A methionine on a loop of the DUF3168 domain-containing protein marked one end of the site studied here. From that loop the site ran across a face of strands, rich in aromatic and aliphatic side chains, to a second loop bearing a phenylalanine and an asparagine. The binder was a nanobody, numbered here sequentially along its chain, as is the target. All structures and binding effects described below were computed, and none was measured.

Target sequence: MIEAKINDTLKTLCDGRISPLVAEQGTQKPYICYTKVSEVYGDVMSGQSYVTYCFQIDVYAKTLFDAETISKQAYEALKPLKPFNVSNHHDYESDTGLYRATLEFFLLN

Starting nanobody: QVQLVESGGGLAKPGGSLRLSCVATGTSYNPFIMGWYRQAPGKDRELVAEILIDGRENYADSVKGRFTISRDDAKNAVYLQMSDLKSEDTAVYYCNINILTMRRGKVYEYQYWGQGTRVTVSS

Backbone model:
């Protein structure tokens, strides 16, 4: 499962505070949430199928610097999976008082 | 604005070789699929070869063993090495790319075409 690969790749970050989609209430900072946004299936001329996974990695931290630093570490850790068209952005989530650094990327399986 | 510039077409004799090149400009993204299509006079456009961003290659049966596709993502370029050319390879060859992007969790797919480069194989 591609989600298990993402989890295994990131589990050394944030003392293992890596959750699919949302973190549990009370999770200590910083933490990471990962989301498989979609799957796109396709066929090639030879009949071989491929799957494109669209992922989002959110790093939540008390400071922008920590969120961005951890996001960069996540990007470096993900490189062996050969993500393509990687982009990032960040914002501040007023409900939690946390900065969020987001990676968005594609994986071809 | 994304633009595709093809080159390398021309006249060849049967058994000869040509190398087509296509460079994509106007995007910082690497296409997840790059490929070559061809259209002979009076015929529908057909896929010749395609190459995925992970390096997987696919070929039409009519060109297997004779044509080789490759890509250079540093240049956003795709190449078609054509060998053992036959008269039935005569066509206009079009470069095609497919780019996937994601913005705030929404996926966008864009397809772009080159203007075509003519290949003529005749004795």
């Amino acid at each position: 499962m591609i989600e298990a690969k993402i989890n295994d790749t990131l589990k050394t970050l944030c003392d293992g505070r890596i959750s699919p989609l949302v973190a549990e209430q009370g999770t200590q900072k910083p933490y990471i949430c990962y989301t498989k946004v979609s799957e796109v299936y396709g066929d090639v001329m030879s009949g071989q199928s491929y799957v494109t996974y669209c992922f989002q990695i959110d790093v939540y931290a008390k400071t922008l610097f920590d969120a961005e630093t951890i996001s960069k570490q996540a990007y470096e850790a993900l490189k062996p999976l050969k993500p393509f068209n990687v982009s990032n952005h960040h914002d501040y989530e007023s409900d939690t008082g946390l900065y969020r650094a987001t990676l968005e990327f594609f994986l071809l399986n | 604005q994304v633009q595709l510039v093809e080159s390398g077409g021309g006249l060849a004799k049967p058994g000869g070789s040509l190398r087509l090149s296509c460079v994509a400009t106007g995007t910082s993204y690497n296409p997840f699929i790059m490929g070559w299509y061809r259209q002979a006079p009076g015929k529908d456009r057909e896929l010749v070869a395609e190459i995925l961003i992970d390096g997987r290659e696919n070929y039409a049966d009519s060109v297997k063993g004779r044509f080789t596709i490759s890509r250079d993502d540093a240049k956003n370029a795709v190449y078609l090495q054509m060998s053992d050319l036959k008269s039935e390879d005569t066509a206009v060859y079009y470069c095609n790319i497919n780019i996937l992007t994601m913005r705030r969790g929404k996926v966008y797919e864009y397809q772009y075409w080159g203007q075509g480069t003519r290949v003529t194989v005749s004795s």

In the starting model, CDR1 lay against the target's Y50, F84 and N85. CDR2 reached its V44, S46 and L108, framework residue L47 touched its M45, and CDR3 covered the strands around its E104 and F106. Each mutant was compared with the parent, meaning the best design up to that point.

R103Q was predicted to leave binding essentially unchanged. Arginine and glutamine at this CDR3 position both only grazed the target's E104, so the positive charge apparently gained little from the nearby acid. The starting design remained the parent.

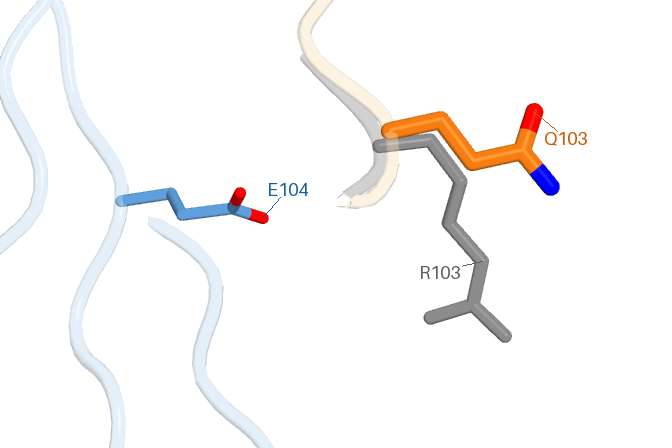
R103Q beside the target's E104, with the old side chain in gray, the new one in orange and target residues in blue. In every panel, a dashed line is a polar contact in that particular model; a bond that most other predictions lack is treated as absent in the text.

The modelled interface after Y29F/N58S/M102A was far more stable, and this mutant became the parent. In CDR1, F29 rested on the target's N85 as tyrosine had. In CDR2, S58 gave up a hydrogen bond to the target's S46 but touched M45 as well as V44. In CDR3, A102 kept the target's E104 and F106 while releasing V37, C54 and F105. Elsewhere, the binder's E50 and R56 gained hydrogen bonds to the target backbone at M45 and S49, respectively, and its L52 reached V44. Smaller side chains may have let the nanobody seat better, though no single substitution could be credited.

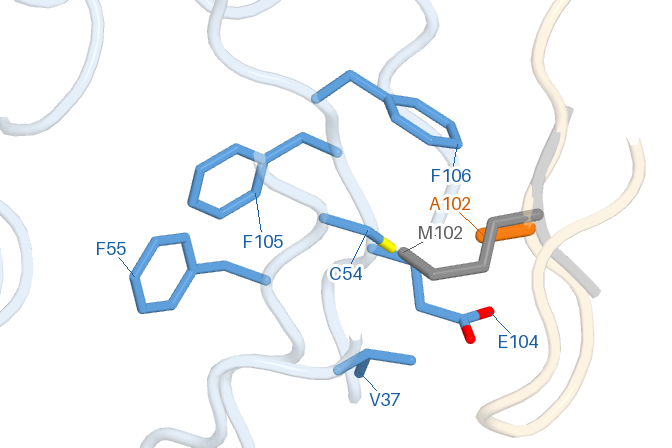
M102A with the target's V37, C54, F55, E104, F105 and F106.

The F32V/I33L/R103S mutant was expected to associate about as readily as the parent, which was retained. V32 held the target's F84 but lost Y50 and T52, L33 drew back from the target's Y50, and S103 stayed marginal. The binder's L52 also left L108, and its R56 lost the bond to S49. The contacts did not explain why these losses cost so little.

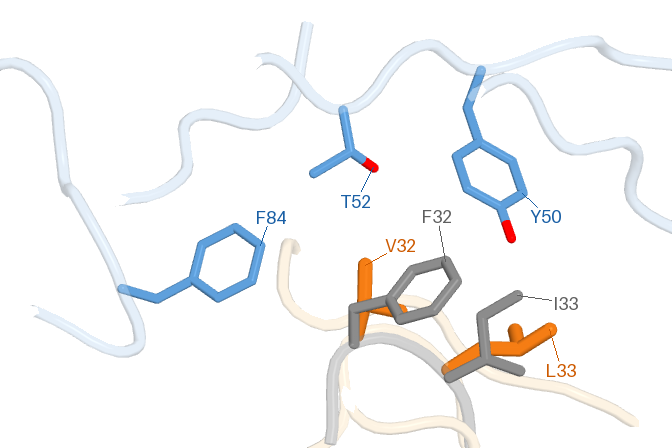
F32V and I33L near the target's Y50, T52 and F84.

With F29W/N30I, the computed verdict was an improvement, and both substitutions were carried forward. W29 still lay on the target's N85, and I30 preserved the hydrogen bond that its backbone made to that residue. The partners were unchanged, but the broader indole may have covered the asparagine more fully.

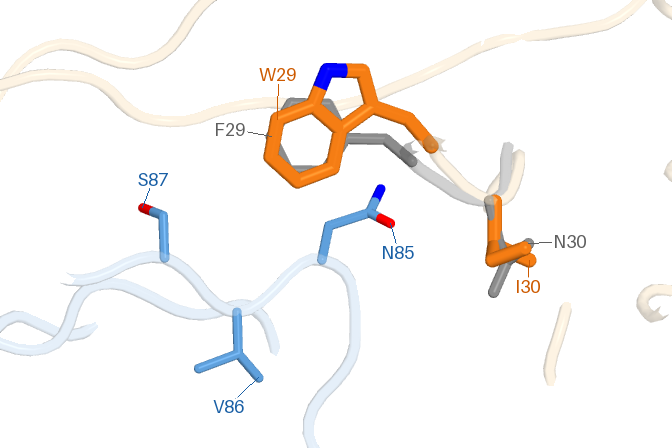
F29W and N30I alongside the target's N85, V86 and S87.

In the new parent, E50M/L100E reduced predicted binding and was set aside. The binder's M50 still touched the target's V44, but methionine could not replace the glutamate's hydrogen bond to the M45 backbone. E100 kept the leucine's contacts and added a hydrogen bond to the target's T52. That bond may have been poor payment for partly burying a charge beside the target's F106, although either substitution could have caused the decline.

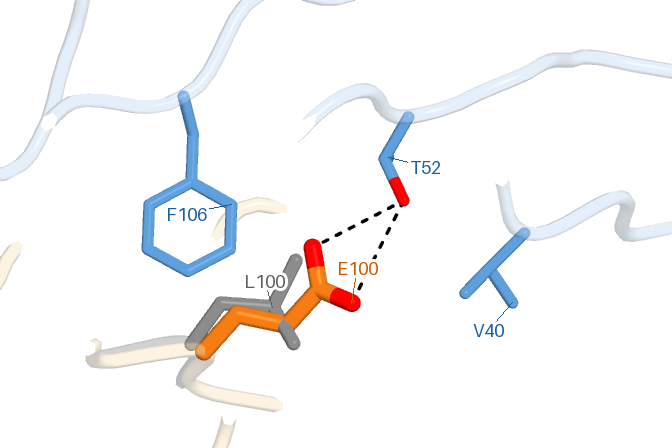
L100E among the target's V40, T52 and F106.

For I30S, the prediction was no real change, so isoleucine stayed. Serine made the same backbone hydrogen bond to the target's N85. Position 30 therefore seemed to act through its main chain, which indirectly pointed to W29 as the source of the earlier gain.

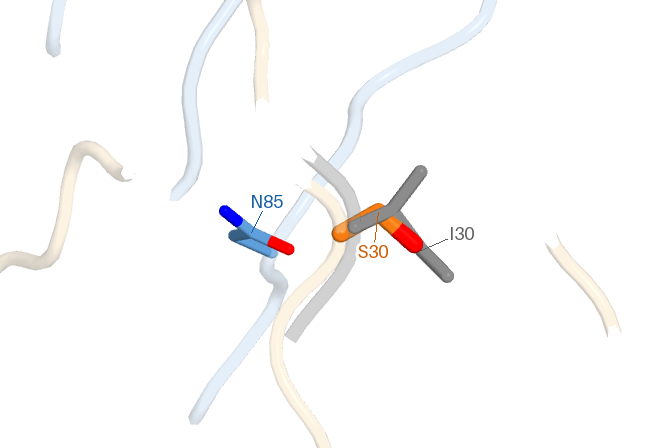
I30S next to the target's N85.

I53Y/R56N/G105N weakened modelled binding and was not kept. Y53 stayed on the target's F84 and reached K82 and the P83 backbone, but left L108. The shorter N56 bonded to the target's Q48 in place of the N109 backbone, while N105 kept its backbone bond to the target's E104 and picked up V37. The binder's E50 gained packing on M45, and its I33 lost the target's Y50. The new contacts seemingly did not make up for the weaker hold on the target's C-terminal end.

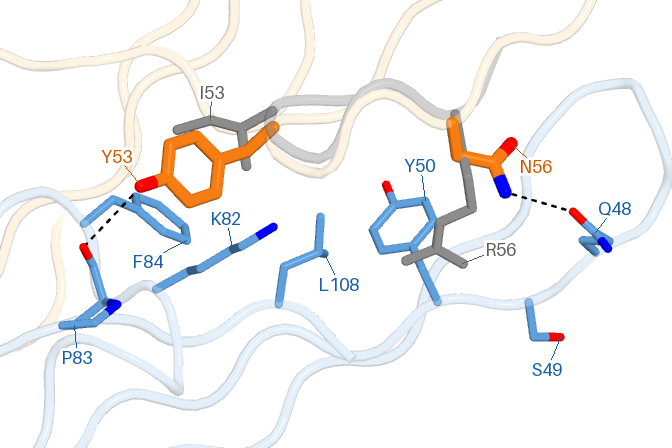
I53Y and R56N with the target's Q48, S49, Y50, K82, P83, F84 and L108.

After S58V/L100A, the predicted interface was far less stable, and the parent stood. V58 touched the target's V44 and M45 but lacked the hydroxyl that had bonded to the M45 backbone in this parent, and the binder's E50 slipped off V44. A100 retained the target's N85 and F106 but was too short to reach T52. Both a polar anchor and some nonpolar packing had gone, and their shares could not be separated.

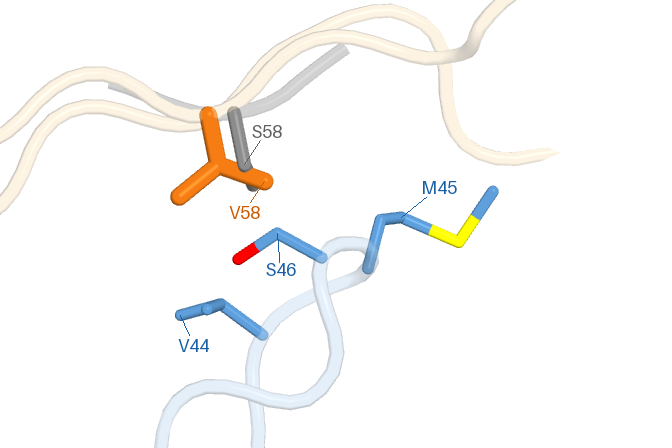
S58V against the target's V44, M45 and S46.

The F32Y/Y59W/A102M mutant was computed to associate less readily than the parent and was dropped. Y32 kept the target's Y50 and F84 but not T52, and W59, like the tyrosine before it, hardly met M45. M102 regained the target's V37 and C54, yet the binder's E50 and L52 both lost V44, and E50 lost its bond to M45. This reversed some of the gains that had accompanied A102, suggesting that bulk in CDR3 might disturb the seating of CDR2.

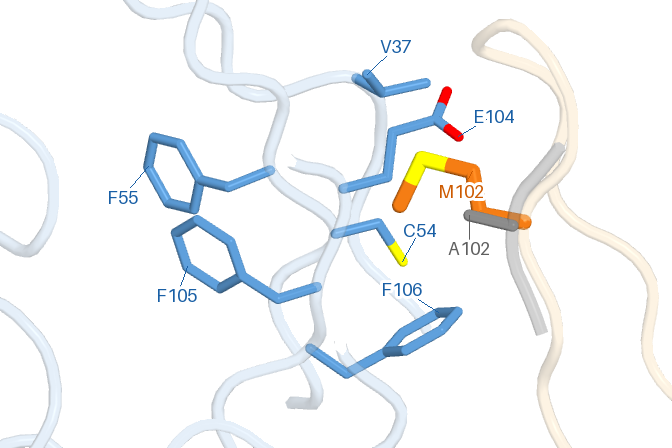
A102M with the target's V37, C54, F55, E104, F105 and F106.

For L52G, the predicted verdict was a large impairment, and leucine was kept. This CDR2 side chain had bridged the target's V44, Y50 and L108, whereas glycine offered only a backbone hydrogen bond to Y50. The binder's F32 also lost the target's T52, and its R56 lost N109. New contacts from the binder's D54 to the target's Y50, and from its L100 to V40, did not compensate. As a lone substitution, this was direct evidence for the leucine, which probably filled a hydrophobic hollow and steadied its neighbours.

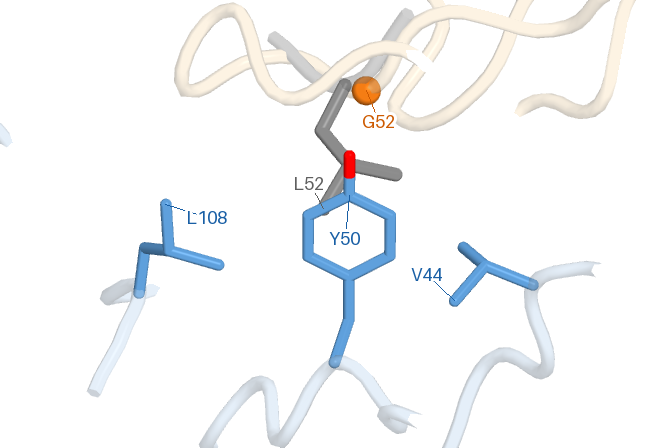
L52G amid the target's V44, Y50 and L108.

L52S/L100F/R103Y sharply reduced expected binding and was also discarded. S52 touched only Y50 of the three target residues that leucine had bridged, and the binder's R56 again lost N109. F100 exchanged the target's T52 for V40, Y103 merely brushed H89 and E104, and the binder's S58 gained packing on M45. Given the glycine result, the small polar residue at 52 was a plausible main cause.

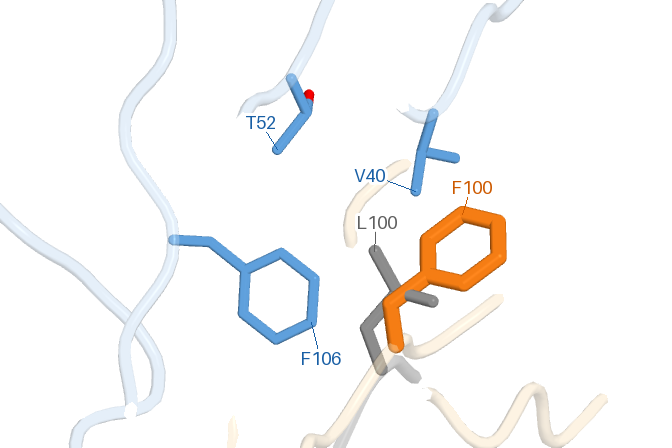
L100F near the target's V40, T52 and F106.

The forecast for I53W/A102M was much worse binding, so the parent was unchanged. W53 kept the target's F84 and L108 and added a hydrogen bond to the K82 backbone. M102 added the target's C54, while the binder's F32 lost T52. These contacts hardly accounted for so large a drop, but crowding was possible, since an aromatic at 53 and a restored methionine at 102 had each appeared in an earlier, poorer mutant.

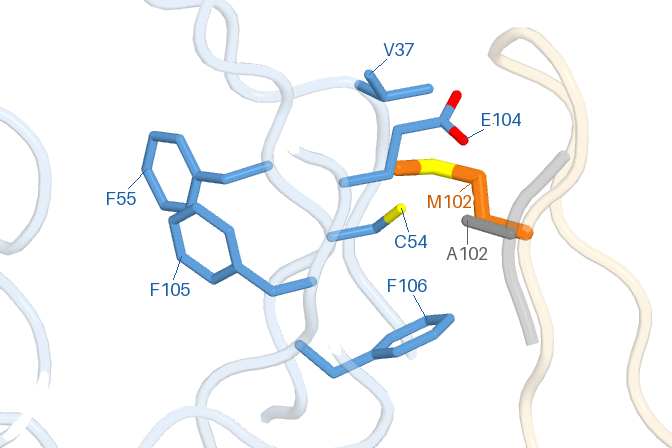
A102M beside the target's V37, C54, F55, E104, F105 and F106.

D54S/Y59G/L100P weakened predicted binding and was not adopted. S54 nearly lost the target's L108, and G59 remained peripheral to M45. P100 kept the backbone bond to the target's N85 and the contact with F106, but not T52. The binder's F32 gained L108, while its I33 lost the target's Y50 and its R56 lost N109. Thinner packing and the missing bond could both have contributed.

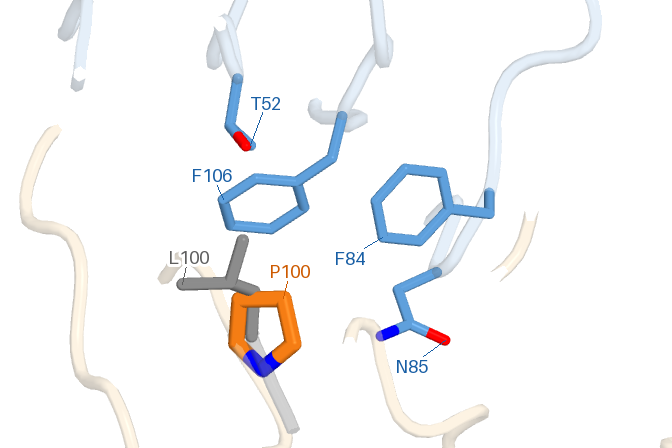
L100P with the target's T52, F84, N85 and F106.

The computed interface after W29E/S58I/R103H was far less stable, and the parent held. E29 still met the target's N85, though with a charge in place of a broad ring, and H103 barely reached E104. I58 kept the target's V44 but lost the bond to the M45 backbone, and the binder's E50 lost both its V44 packing and its own M45 bond. As with valine, a branched nonpolar residue at 58 seemed to unsettle its neighbour on this loop.

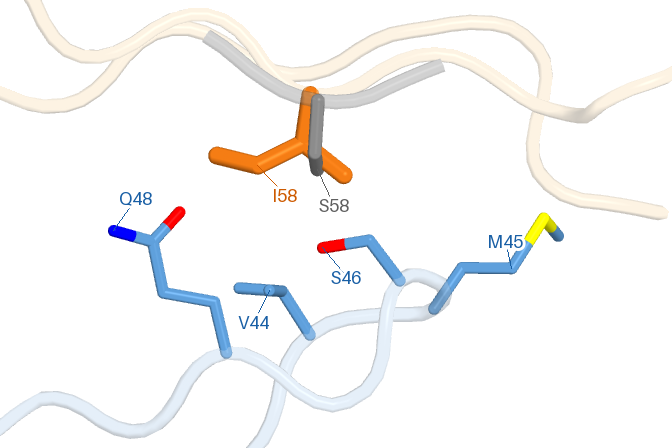
S58I near the target's V44, M45, S46 and Q48.

The F32Y single mutant was predicted to associate more readily and became the parent. Y32 kept the phenylalanine's contacts with the target's Y50, T52 and F84. The binder's E50 gained packing on M45, while its I33 lost the target's Y50. No hydrogen bond appeared for the hydroxyl, so a subtly better fit was the likelier explanation. The earlier decline with F32Y/Y59W/A102M thus probably arose from the other substitutions or from their combination.

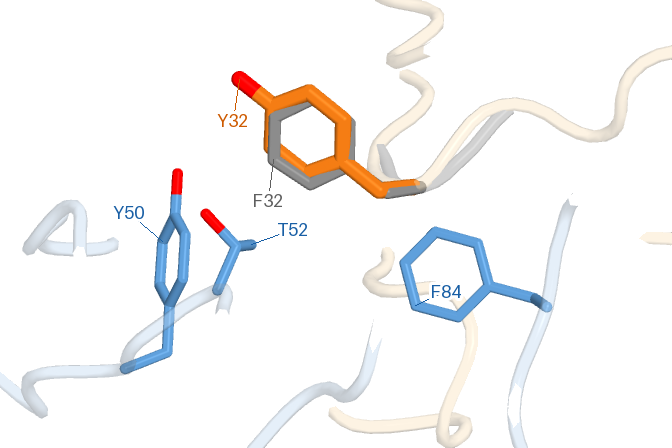
F32Y against the target's Y50, T52 and F84.

With R103H, the modelled verdict was no appreciable change, and arginine stayed. Histidine only skimmed the target's E104, like every residue tried there, which also made it an unlikely cause of the loss with W29E/S58I/R103H.

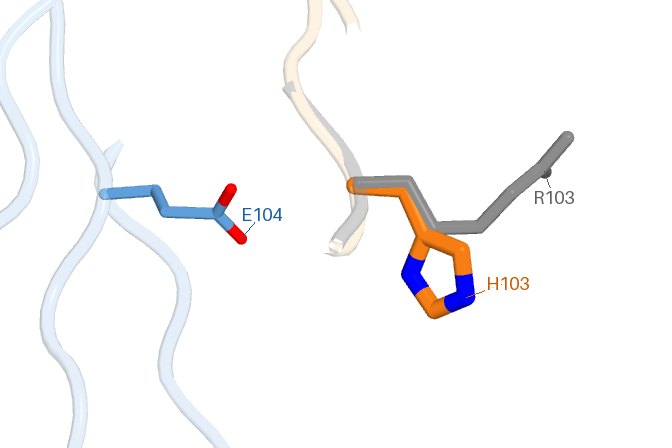
R103H beside the target's E104.

The best design was therefore Y29W/N30I/F32Y/N58S/M102A relative to the start. It had a confidently modelled interface and was predicted to bind far better than the starting nanobody.

Final nanobody: QVQLVESGGGLAKPGGSLRLSCVATGTSWIPYIMGWYRQAPGKDRELVAEILIDGRESYADSVKGRFTISRDDAKNAVYLQMSDLKSEDTAVYYCNINILTARRGKVYEYQYWGQGTRVTVSS

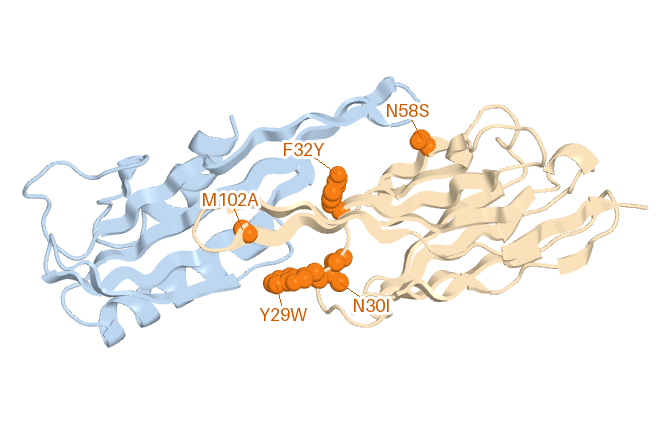
The final complex, with the target in pale blue, the binder in pale orange and side chains that differ from the start as orange spheres.

Against this target, the predictions most clearly favored leucine at binder position 52, spanning the target's V44, Y50 and L108, and tyrosine at 32, lying on its Y50, T52 and F84. Evidence from combined substitutions supported tryptophan at 29 over the target's N85, leucine at 100 on its T52 and F106, and a compact alanine at 102. The preferred polar contacts went largely to the target backbone, from the binder's E50 and S58 to M45 and from its R56 to S49 and N109. Binder positions 30 and 103 tolerated change.

The predictions argued against shrinking the binder's L52 and, less directly, against branched nonpolar residues at 58, aromatics at 53, methionine at 102 and replacing L100. Overall they favored well-fitted nonpolar side chains flanked by hydrogen bonds to the target backbone, over larger residues that merely touched more of the target.